The target is a DUF3887 domain-containing protein from Chryseobacterium, and the sequence used may be just one domain of it. Its binding site combines helices and loops with neighbouring strands. The binder is a 126-residue nanobody, numbered sequentially along the chain.

Target sequence: MEFLKFLEKLKISDFAGARNILAERIKVSATDDVLKTLAGSIHLDKNIEIFMTGFQITDNGNQYPMVQFKYTDDISPPKEVISVLFDENGNILGIKPMKQLN

Starting nanobody: QVQLVESGGALVQPGGSLRLSCAASGFTFSISVMRWYRQAPGKEREWVAAIAVKGDLTTYEDSVKGRFTISRDDARNTVYLQMNSLKPEDTAVYYCAAQRVPTGGGIPFSDDYEHWGQGTQVTVSS

This is the structural model for those sequences.
Amino acid sequence: MEFLKFLEKLKISDFAGARNILAERIKVSATDDVLKTLAGSIHLDKNIEIFMTGFQITDNGNQYPMVQFKYTDDISPPKEVISVLFDENGNILGIKPMKQLN
Amino acid sequence: QVQLVESGGALVQPGGSLRLSCAASGFTFSISVMRWYRQAPGKEREWVAAIAVKGDLTTYEDSVKGRFTISRDDARNTVYLQMNSLKPEDTAVYYCAAQRVPTGGGIPFSDDYEHWGQGTQVTVSS
Repeated sequence: MEFLKFLEKLKISDFAGARNILAERIKVSATDDVLKTLAGSIHLDKNIEIFMTGFQITDNGNQYPMVQFKYTDDISPPKEVISVLFDENGNILGIKPMKQLN
Repeated sequence: QVQLVESGGALVQPGGSLRLSCAASGFTFSISVMRWYRQAPGKEREWVAAIAVKGDLTTYEDSVKGRFTISRDDARNTVYLQMNSLKPEDTAVYYCAAQRVPTGGGIPFSDDYEHWGQGTQVTVSS
């Protein structure tokens, strides 16, 4: 799964490798500073699992798969999720870590 | 208050060149990713090119690679699209778009926080 490969690249600070996994049109948003901030905002040393799947309809009317991940040791419902959007080829179009309200 | 104004669209013959400009105001240009999109009659809008906040990374849709060049001038709050070797299939309304990089530790979805201009018409015909 491309997202697990992406996280493995972040773990070793291979930001160029992580960026290469992203869809072409969003690579420009994934500077080294952005990737460092993302790495600091998530728990790279924890296991994740799929919490929810769906589709996002974009402004141009296309539907793209969206997967939400949770940490396996989080509660139910989870306090933290990571939402990932994929293109039609399975490339990553966006990554949004989110914290739920208490 | 956010404004993006595209210009430079024209009627050109196949093989010709055009340079599009997009003047930006009402937001912090220097921390925004800039993209060009195009929409041909009867088709969905498609991504064409993107440029990073520092201008040190550019990416292109496959059909325009080697022919189009995106660039930015932060002093003038302007993004450009140099289009060479134009073909009839490049005929479209061209839109620039601006996207702020979020502070929340994510990589924004391509549609998140994107602001659009009104477009400029490019027509490639003999």

Initially, the binder's CDR1, CDR2 and framework Trp47 meet the target between Glu24 and Ser29, while CDR3 reaches strand residues including Thr58, Leu85 and Ile95. All structures and binding changes here are computed, not measured in the lab. Each variant is made from the baseline, the best design so far.

## Variant 1

The substitutions p.Phe109Ala/p.Asp111Glu/p.Glu114Gln all fall in CDR3. Phe109 rests on target Gln56, Leu85 and Gly94, Asp111 meets target Thr58 near the like-charged Asp59, and Glu114 has no stable contact. Afterwards, the binder shows a predicted gain in affinity, and this becomes the baseline.

Glu111 hydrogen-bonds to target Thr58, Asn62 and Tyr64, while Ala109 only grazes the surface. Binder Asp112 trades its salt bridge with target Lys96 for a hydrogen bond to the Asp59 backbone. Glutamate's longer reach plausibly helps, though no substitution is isolated.

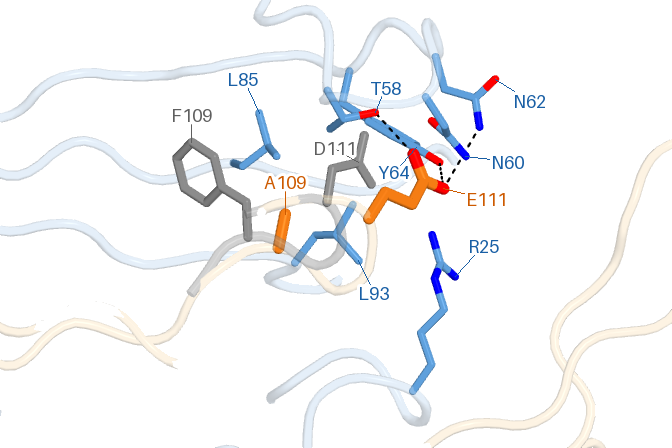
The substitutions p.Asp111Glu/p.Phe109Ala, with old side chains gray, new ones orange, and target residues including Thr58, Asn62, Tyr64 and Leu85 blue. Here and below, any dashes link polar atoms that lie close in one sampled model; the text goes by what most predictions agree on, which may be fewer bonds.

## Variant 2

Here p.Ile107Thr/p.Glu111Asp is examined. In CDR3, Ile107 contacts target Leu38 and pairs backbones with Ile95, while Glu111 bonds to target Thr58, Asn62 and Tyr64. Predicted binding is greatly diminished, and no reliable pose emerges. Lost hydrophobic surface, shorter reach or both could be responsible.

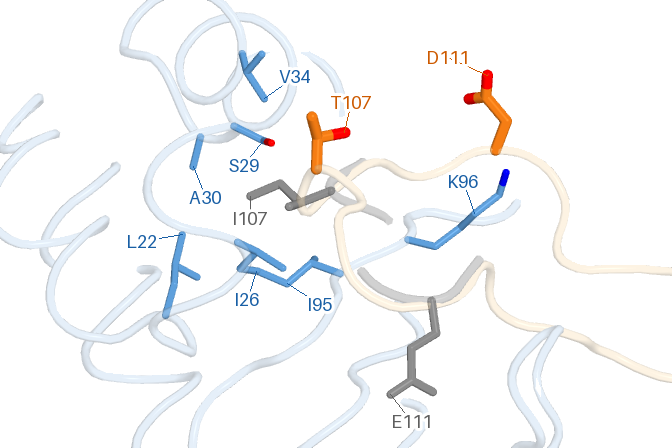
The p.Ile107Thr/p.Glu111Asp variant, with target Leu22, Ile26, Val34 and Ile95.

## Variant 3

On its own, p.Glu111Val replaces the carboxylate that engages target Thr58, Asn62 and Tyr64. For predicted binding, it is strongly detrimental. Valine still touches Thr58 and Tyr64 but makes no hydrogen bonds to them, and binder Asp112 loses hold of target Asp59. Nonpolar contact alone appears insufficient here.

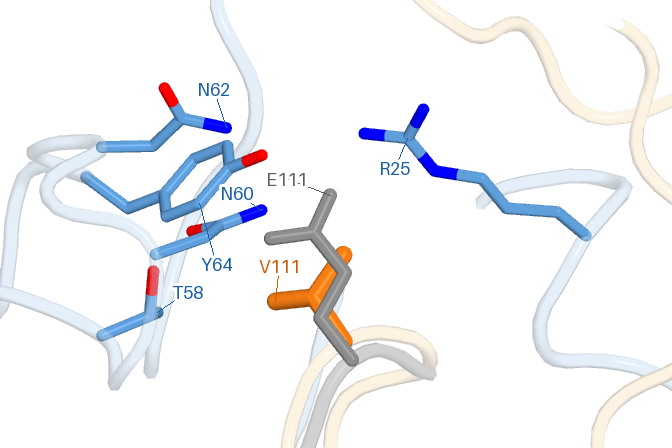
The p.Glu111Val substitution beside target Thr58, Asn60, Asn62 and Tyr64.

## Variant 4

In p.Thr58Tyr/p.Gly106Tyr, aromatic rings replace the binder's own Thr58 in CDR2, which grazes target Val28, and CDR3 Gly106, which skims target Val34, Leu38, Ile95 and Pro97. Modelled affinity is roughly at parity with the baseline, which stays. Tyr106 lies against target Lys96 and Tyr58 remains peripheral, so both positions seem to have room to spare.

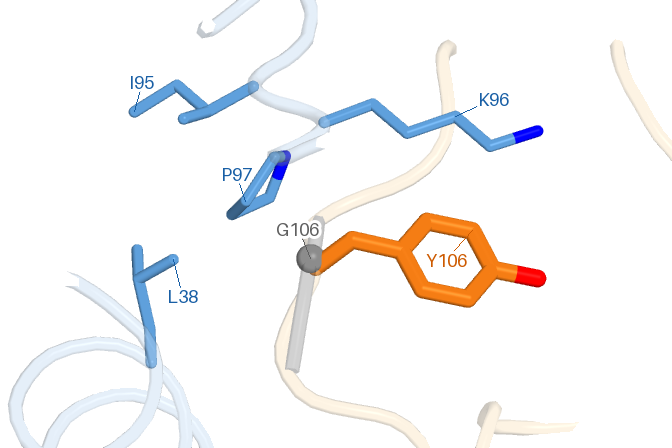
The p.Gly106Tyr substitution near target Leu38, Ile95, Lys96 and Pro97.

## Variant 5

Next comes p.Ile51Met/p.Asp112Asn. CDR2 Ile51 brushes target Val28, and CDR3 Asp112 sits against target Thr58 and Asp59, bonding to the latter's backbone. Computed binding is diminished. Asn112 keeps those contacts and removes a like-charge pairing, while Met51 stays marginal, so the contacts do not explain the loss.

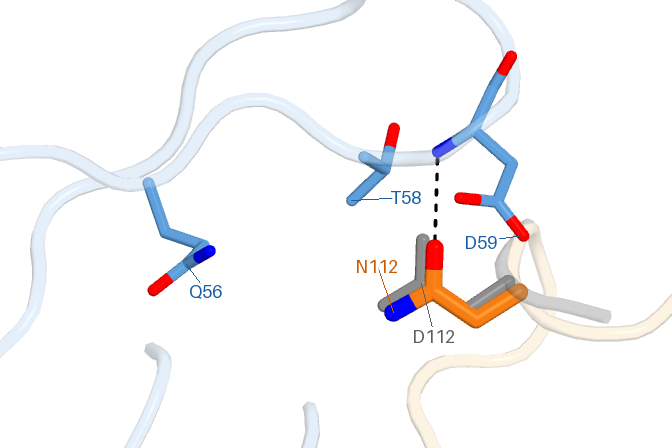
The p.Asp112Asn substitution with target Gln56, Thr58 and Asp59.

## Variant 6

Now p.Ile107Thr appears alone, at the residue that contacts target Leu38 and the Ile95 backbone. It is predicted to be highly detrimental, leaving the binder without a dependable placement. This suffices to account for variant 2. Threonine keeps the branching but is smaller and polar, which probably suits these hydrophobic surroundings poorly.

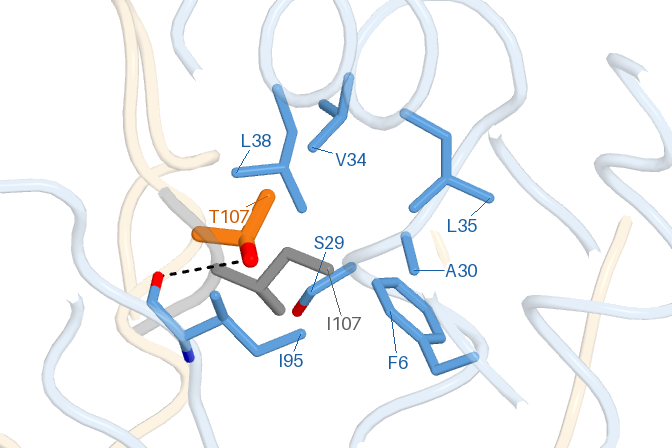
The p.Ile107Thr substitution among target Phe6, Val34, Leu38 and Ile95.

## Variant 7

Near the start of CDR3, p.Gln99Leu changes a residue that only brushes target Ser29. The binder then shows a large loss in predicted affinity, and its pose is uncertain. So faint a contact does not explain this, although glutamine may support the loop's shape.

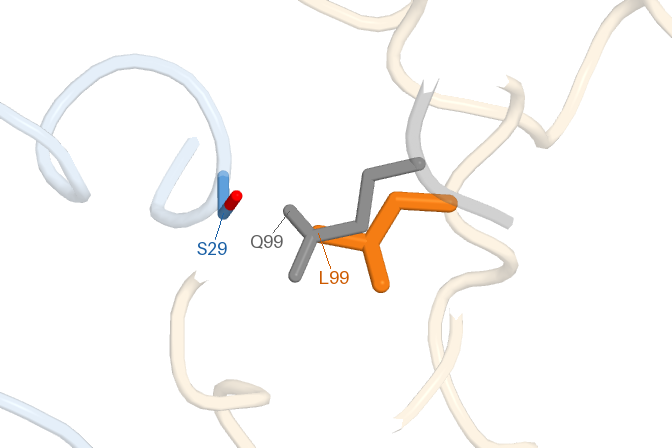
The p.Gln99Leu substitution next to target Ser29.

## Variant 8

The pair p.Ala52Ser/p.Thr103Arg alters CDR2 Ala52, which rests on target Val28, and CDR3 Thr103, which has no persistent contact. Predicted binding is enhanced, and both substitutions enter the baseline. Ser52 stays on Val28, Arg103 finds no steady partner, and binder Leu57 gains contact with target Thr31. A subtle CDR2 adjustment is possible, but neither substitution can take the credit alone.

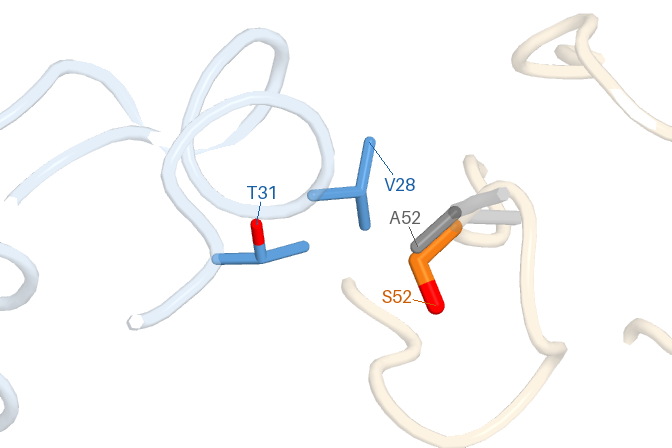
The p.Ala52Ser substitution with target Val28 and Thr31.

## Variant 9

In CDR3, p.Ser110Asp replaces a serine hydrogen-bonded to target Arg25. For modelled binding it is beneficial, and it is carried forward. Asp110 stays against Arg25 and now forms a salt bridge. With nothing else substituted, charge complementarity is the likely reason.

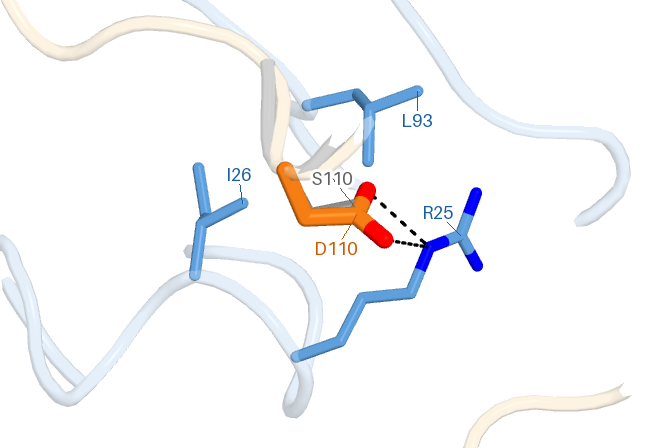
The p.Ser110Asp substitution beside target Arg25, Ile26 and Leu93.

## Variant 10

With p.Ala109Phe/p.Glu111Tyr, rings replace Ala109, now against target Leu93, and Glu111, bonded to target Thr58, Asn62 and Tyr64. The binder is expected to lose affinity relative to the baseline. Phe109 contacts target Thr58, Tyr64, Leu85 and Leu93, but Tyr111 merely leans on Thr58, and binder Asp112 returns to target Lys96. The added packing apparently cannot repay the lost hydrogen bonds.

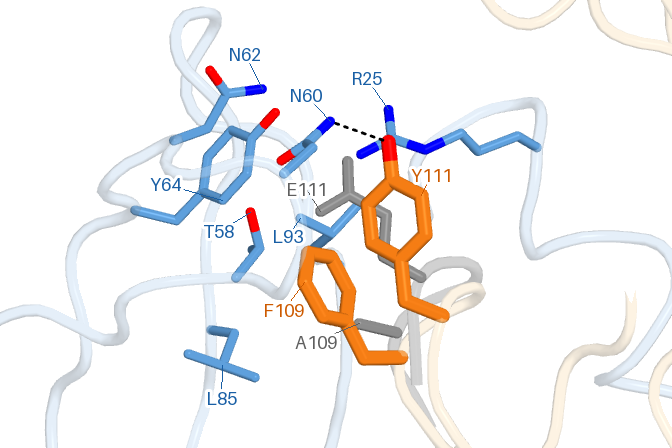
The p.Ala109Phe/p.Glu111Tyr pair with target Thr58, Asn62, Tyr64, Leu85 and Leu93.

## Variant 11

Here p.Ser52Trp/p.Lys54Asn is examined in CDR2, where Ser52 meets target Val28 and Lys54 forms a salt bridge with target Asp33. Computed binding is sharply diminished, with no trustworthy pose. Tryptophan may crowd Val28 and asparagine lacks the charge for the bridge, but their effects cannot be separated.

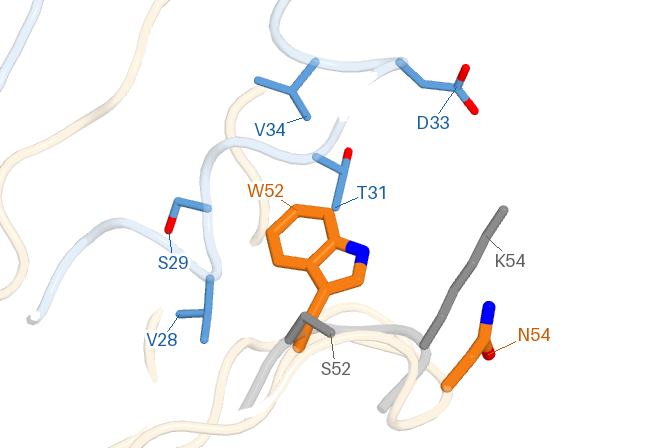
The p.Ser52Trp/p.Lys54Asn pair near target Val28, Thr31 and Asp33.

## Variant 12

The substitutions p.Val33Leu/p.Ala50Lys/p.Ile51Val surround target Val28, which CDR2 Ala50 contacts directly and CDR1 Val33 and CDR2 Ile51 only graze. Together they are very detrimental to predicted binding, and the complex is poorly defined. A long, charged lysine against a nonpolar valine is a plausible cause, though it is not tested alone.

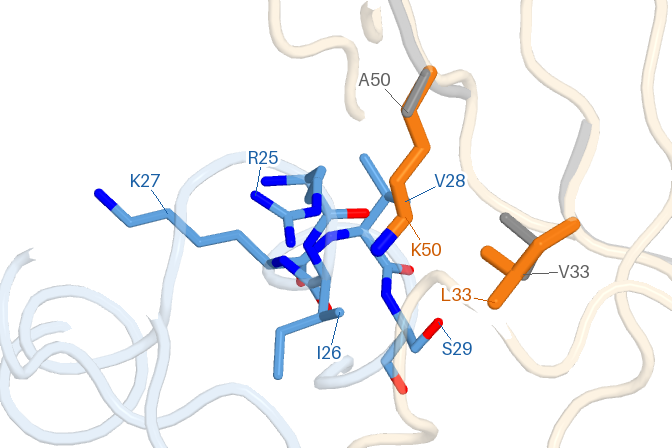
The p.Ala50Lys/p.Val33Leu substitutions, overlaid on the baseline's pose, with target Arg25 through Ser29.

## Variant 13

The set p.Ala50Leu/p.Thr59Glu/p.Gly105Asn spans CDR2 and CDR3. Ala50 rests on target Val28, Thr59 contacts target Lys27 and Val28 and bonds to the Glu24 backbone, and Gly105 skims target Thr37, Leu38, Ser41 and Pro97. The binder shows a steep loss in modelled affinity and no settled pose. Each replacement is larger, so crowding at any of them is conceivable.

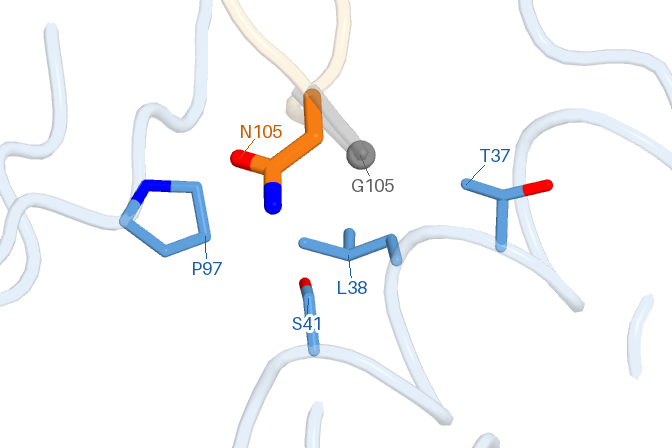
The p.Gly105Asn substitution with target Thr37, Leu38, Ser41 and Pro97.

## Variant 14

In CDR1, p.Arg35Glu reverses the charge of a residue that hydrogen-bonds to target Ser29 and the Arg25 backbone. Predicted binding is greatly diminished, and the binder cannot be placed reliably. Glutamate is shorter and cannot donate hydrogen bonds as arginine does, so an anchor is probably lost.

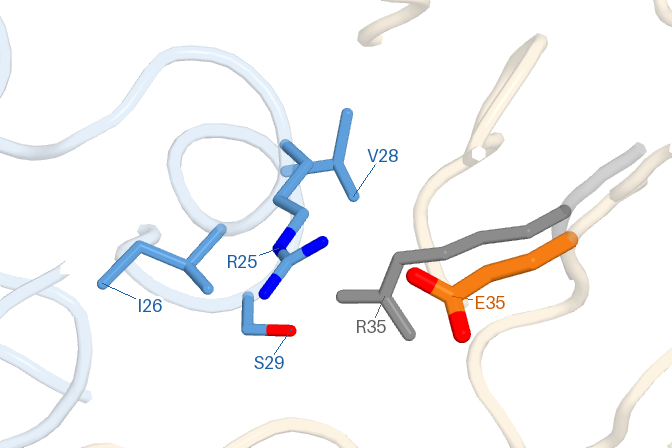
The p.Arg35Glu substitution facing target Arg25, Ile26, Val28 and Ser29.

## Variant 15

The pair p.Ile107Tyr/p.Glu111Asn changes Ile107, now against target Ala30 and still paired with Ile95, and Glu111, the partner of target Thr58, Asn62 and Tyr64. For computed binding it is severely detrimental, yielding no credible pose. Tyrosine may be too bulky or polar for its niche, and asparagine may poorly replace the longer, charged glutamate.

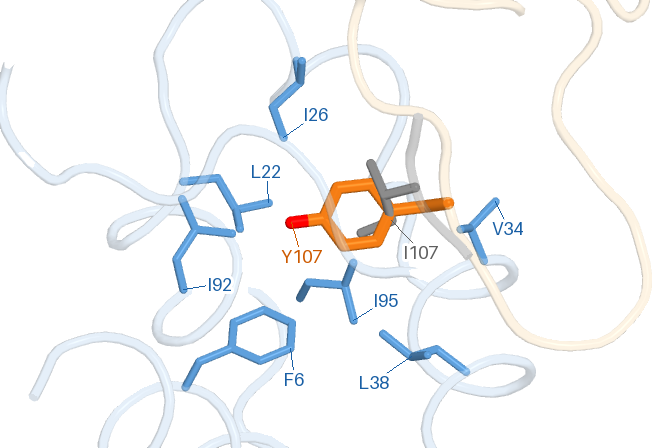
The p.Ile107Tyr substitution among target Phe6, Leu22, Ile26, Leu38 and Ile95.

## Variant 16

In p.Ser52Phe/p.Pro108Val, the replaced serine contacts target Val28, and the CDR3 proline lightly touches target Ile26 and Leu93. Afterwards, predicted affinity falls far below the baseline, and the pose is unresolved. An aromatic ring at 52 may again cause crowding, or losing proline may loosen the loop.

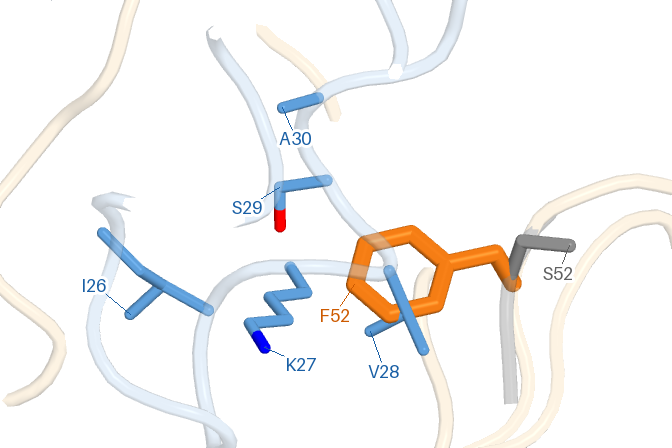
The p.Ser52Phe substitution, overlaid on the baseline's pose, with target Ile26 through Ala30.

## Variant 17

Here p.Pro108Met/p.Asp112Arg is examined. Pro108 grazes target Ile26 and Leu93, while Asp112 contacts target Thr58 and bonds to the Asp59 backbone. Modelled binding is heavily diminished. Met108 has no stable contact, and Arg112 only skims target Gln56 and Asp59, forming no salt bridge despite the opposite charge. Loop geometry may matter more here than charge matching.

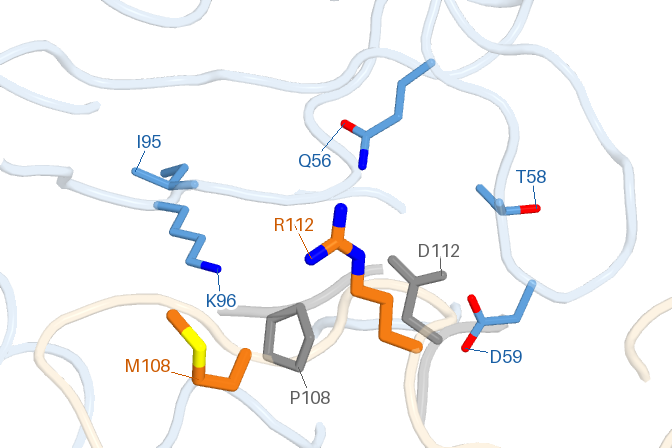
The p.Pro108Met/p.Asp112Arg pair with target Gln56, Thr58, Asp59 and Ile95.

## Variant 18

The substitutions p.Asp110Ser/p.Glu111Asp restore starting residues where the binder bridges to target Arg25 and bonds to target Thr58, Asn62 and Tyr64. They are predicted to be strongly detrimental. Ser110 offers a hydrogen bond in place of the salt bridge, and Asp111 keeps its hydrogen-bond partners but no longer nestles against Asn62 and Tyr64. Undoing variant 9 likely explains part of the loss, and the shorter acid's looser fit may add the rest.

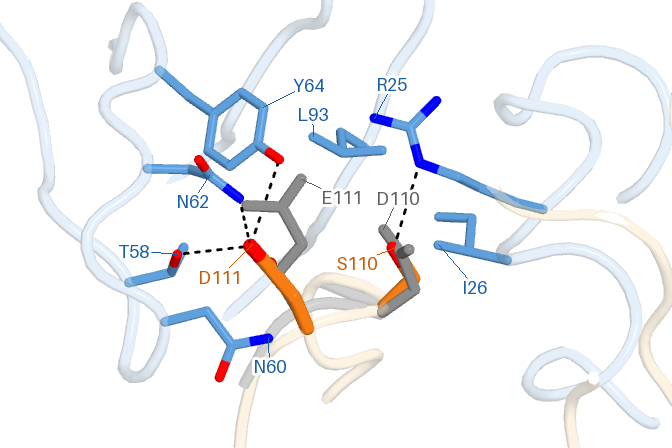
The p.Asp110Ser/p.Glu111Asp pair beside target Arg25, Thr58, Asn62 and Tyr64.

## The resulting design

The best design overall is variant 9, carrying p.Ala52Ser/p.Thr103Arg/p.Phe109Ala/p.Ser110Asp/p.Asp111Glu/p.Glu114Gln. Its predicted binding is far better than the starting design's, and its interface is modelled with confidence.

Final sequence: QVQLVESGGALVQPGGSLRLSCAASGFTFSISVMRWYRQAPGKEREWVAAISVKGDLTTYEDSVKGRFTISRDDARNTVYLQMNSLKPEDTAVYYCAAQRVPRGGGIPADEDYQHWGQGTQVTVSS

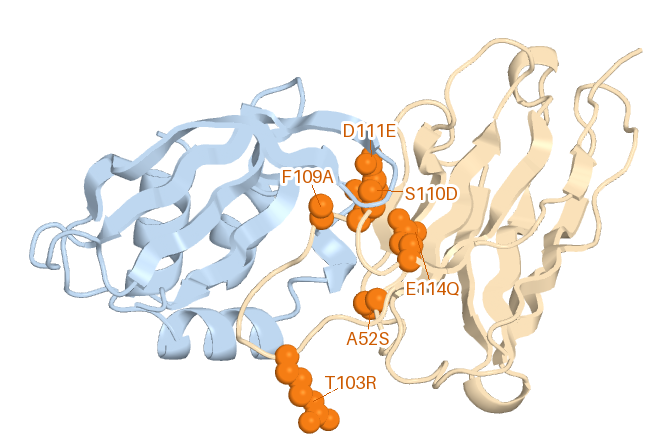
The whole final complex, with the target pale blue, the binder pale orange and side chains that differ from the start as orange spheres.

## What this target wants

The predictions favor an acidic CDR3 stretch with specific partners. Binder Asp110 pairs with target Arg25, and Glu111 both hydrogen-bonds and fits closely against target Thr58, Asn62 and Tyr64. Single substitutions support both choices. Asp112, bonded to the target's Asp59 backbone, also appears worth keeping, although it is only ever changed alongside another residue.

They also favor a hydrophobic, aliphatic Ile107 where the binder's backbone pairs with target Ile95, the hydrogen-bond donor Arg35 facing target Arg25 and Ser29, and Gln99 despite its minimal contact. Evidence from combined substitutions, which is less decisive, points to small residues at binder positions 50 and 52 against target Val28 and at 109 against target Leu93. It likewise supports keeping binder Thr59, Pro108 and the Lys54 bridge to target Asp33.

The changes to avoid, on these predictions, are bulk around target Val28, a polar residue at binder position 107, charge reversal at 35, and trading Glu111's hydrogen bonds for nonpolar packing.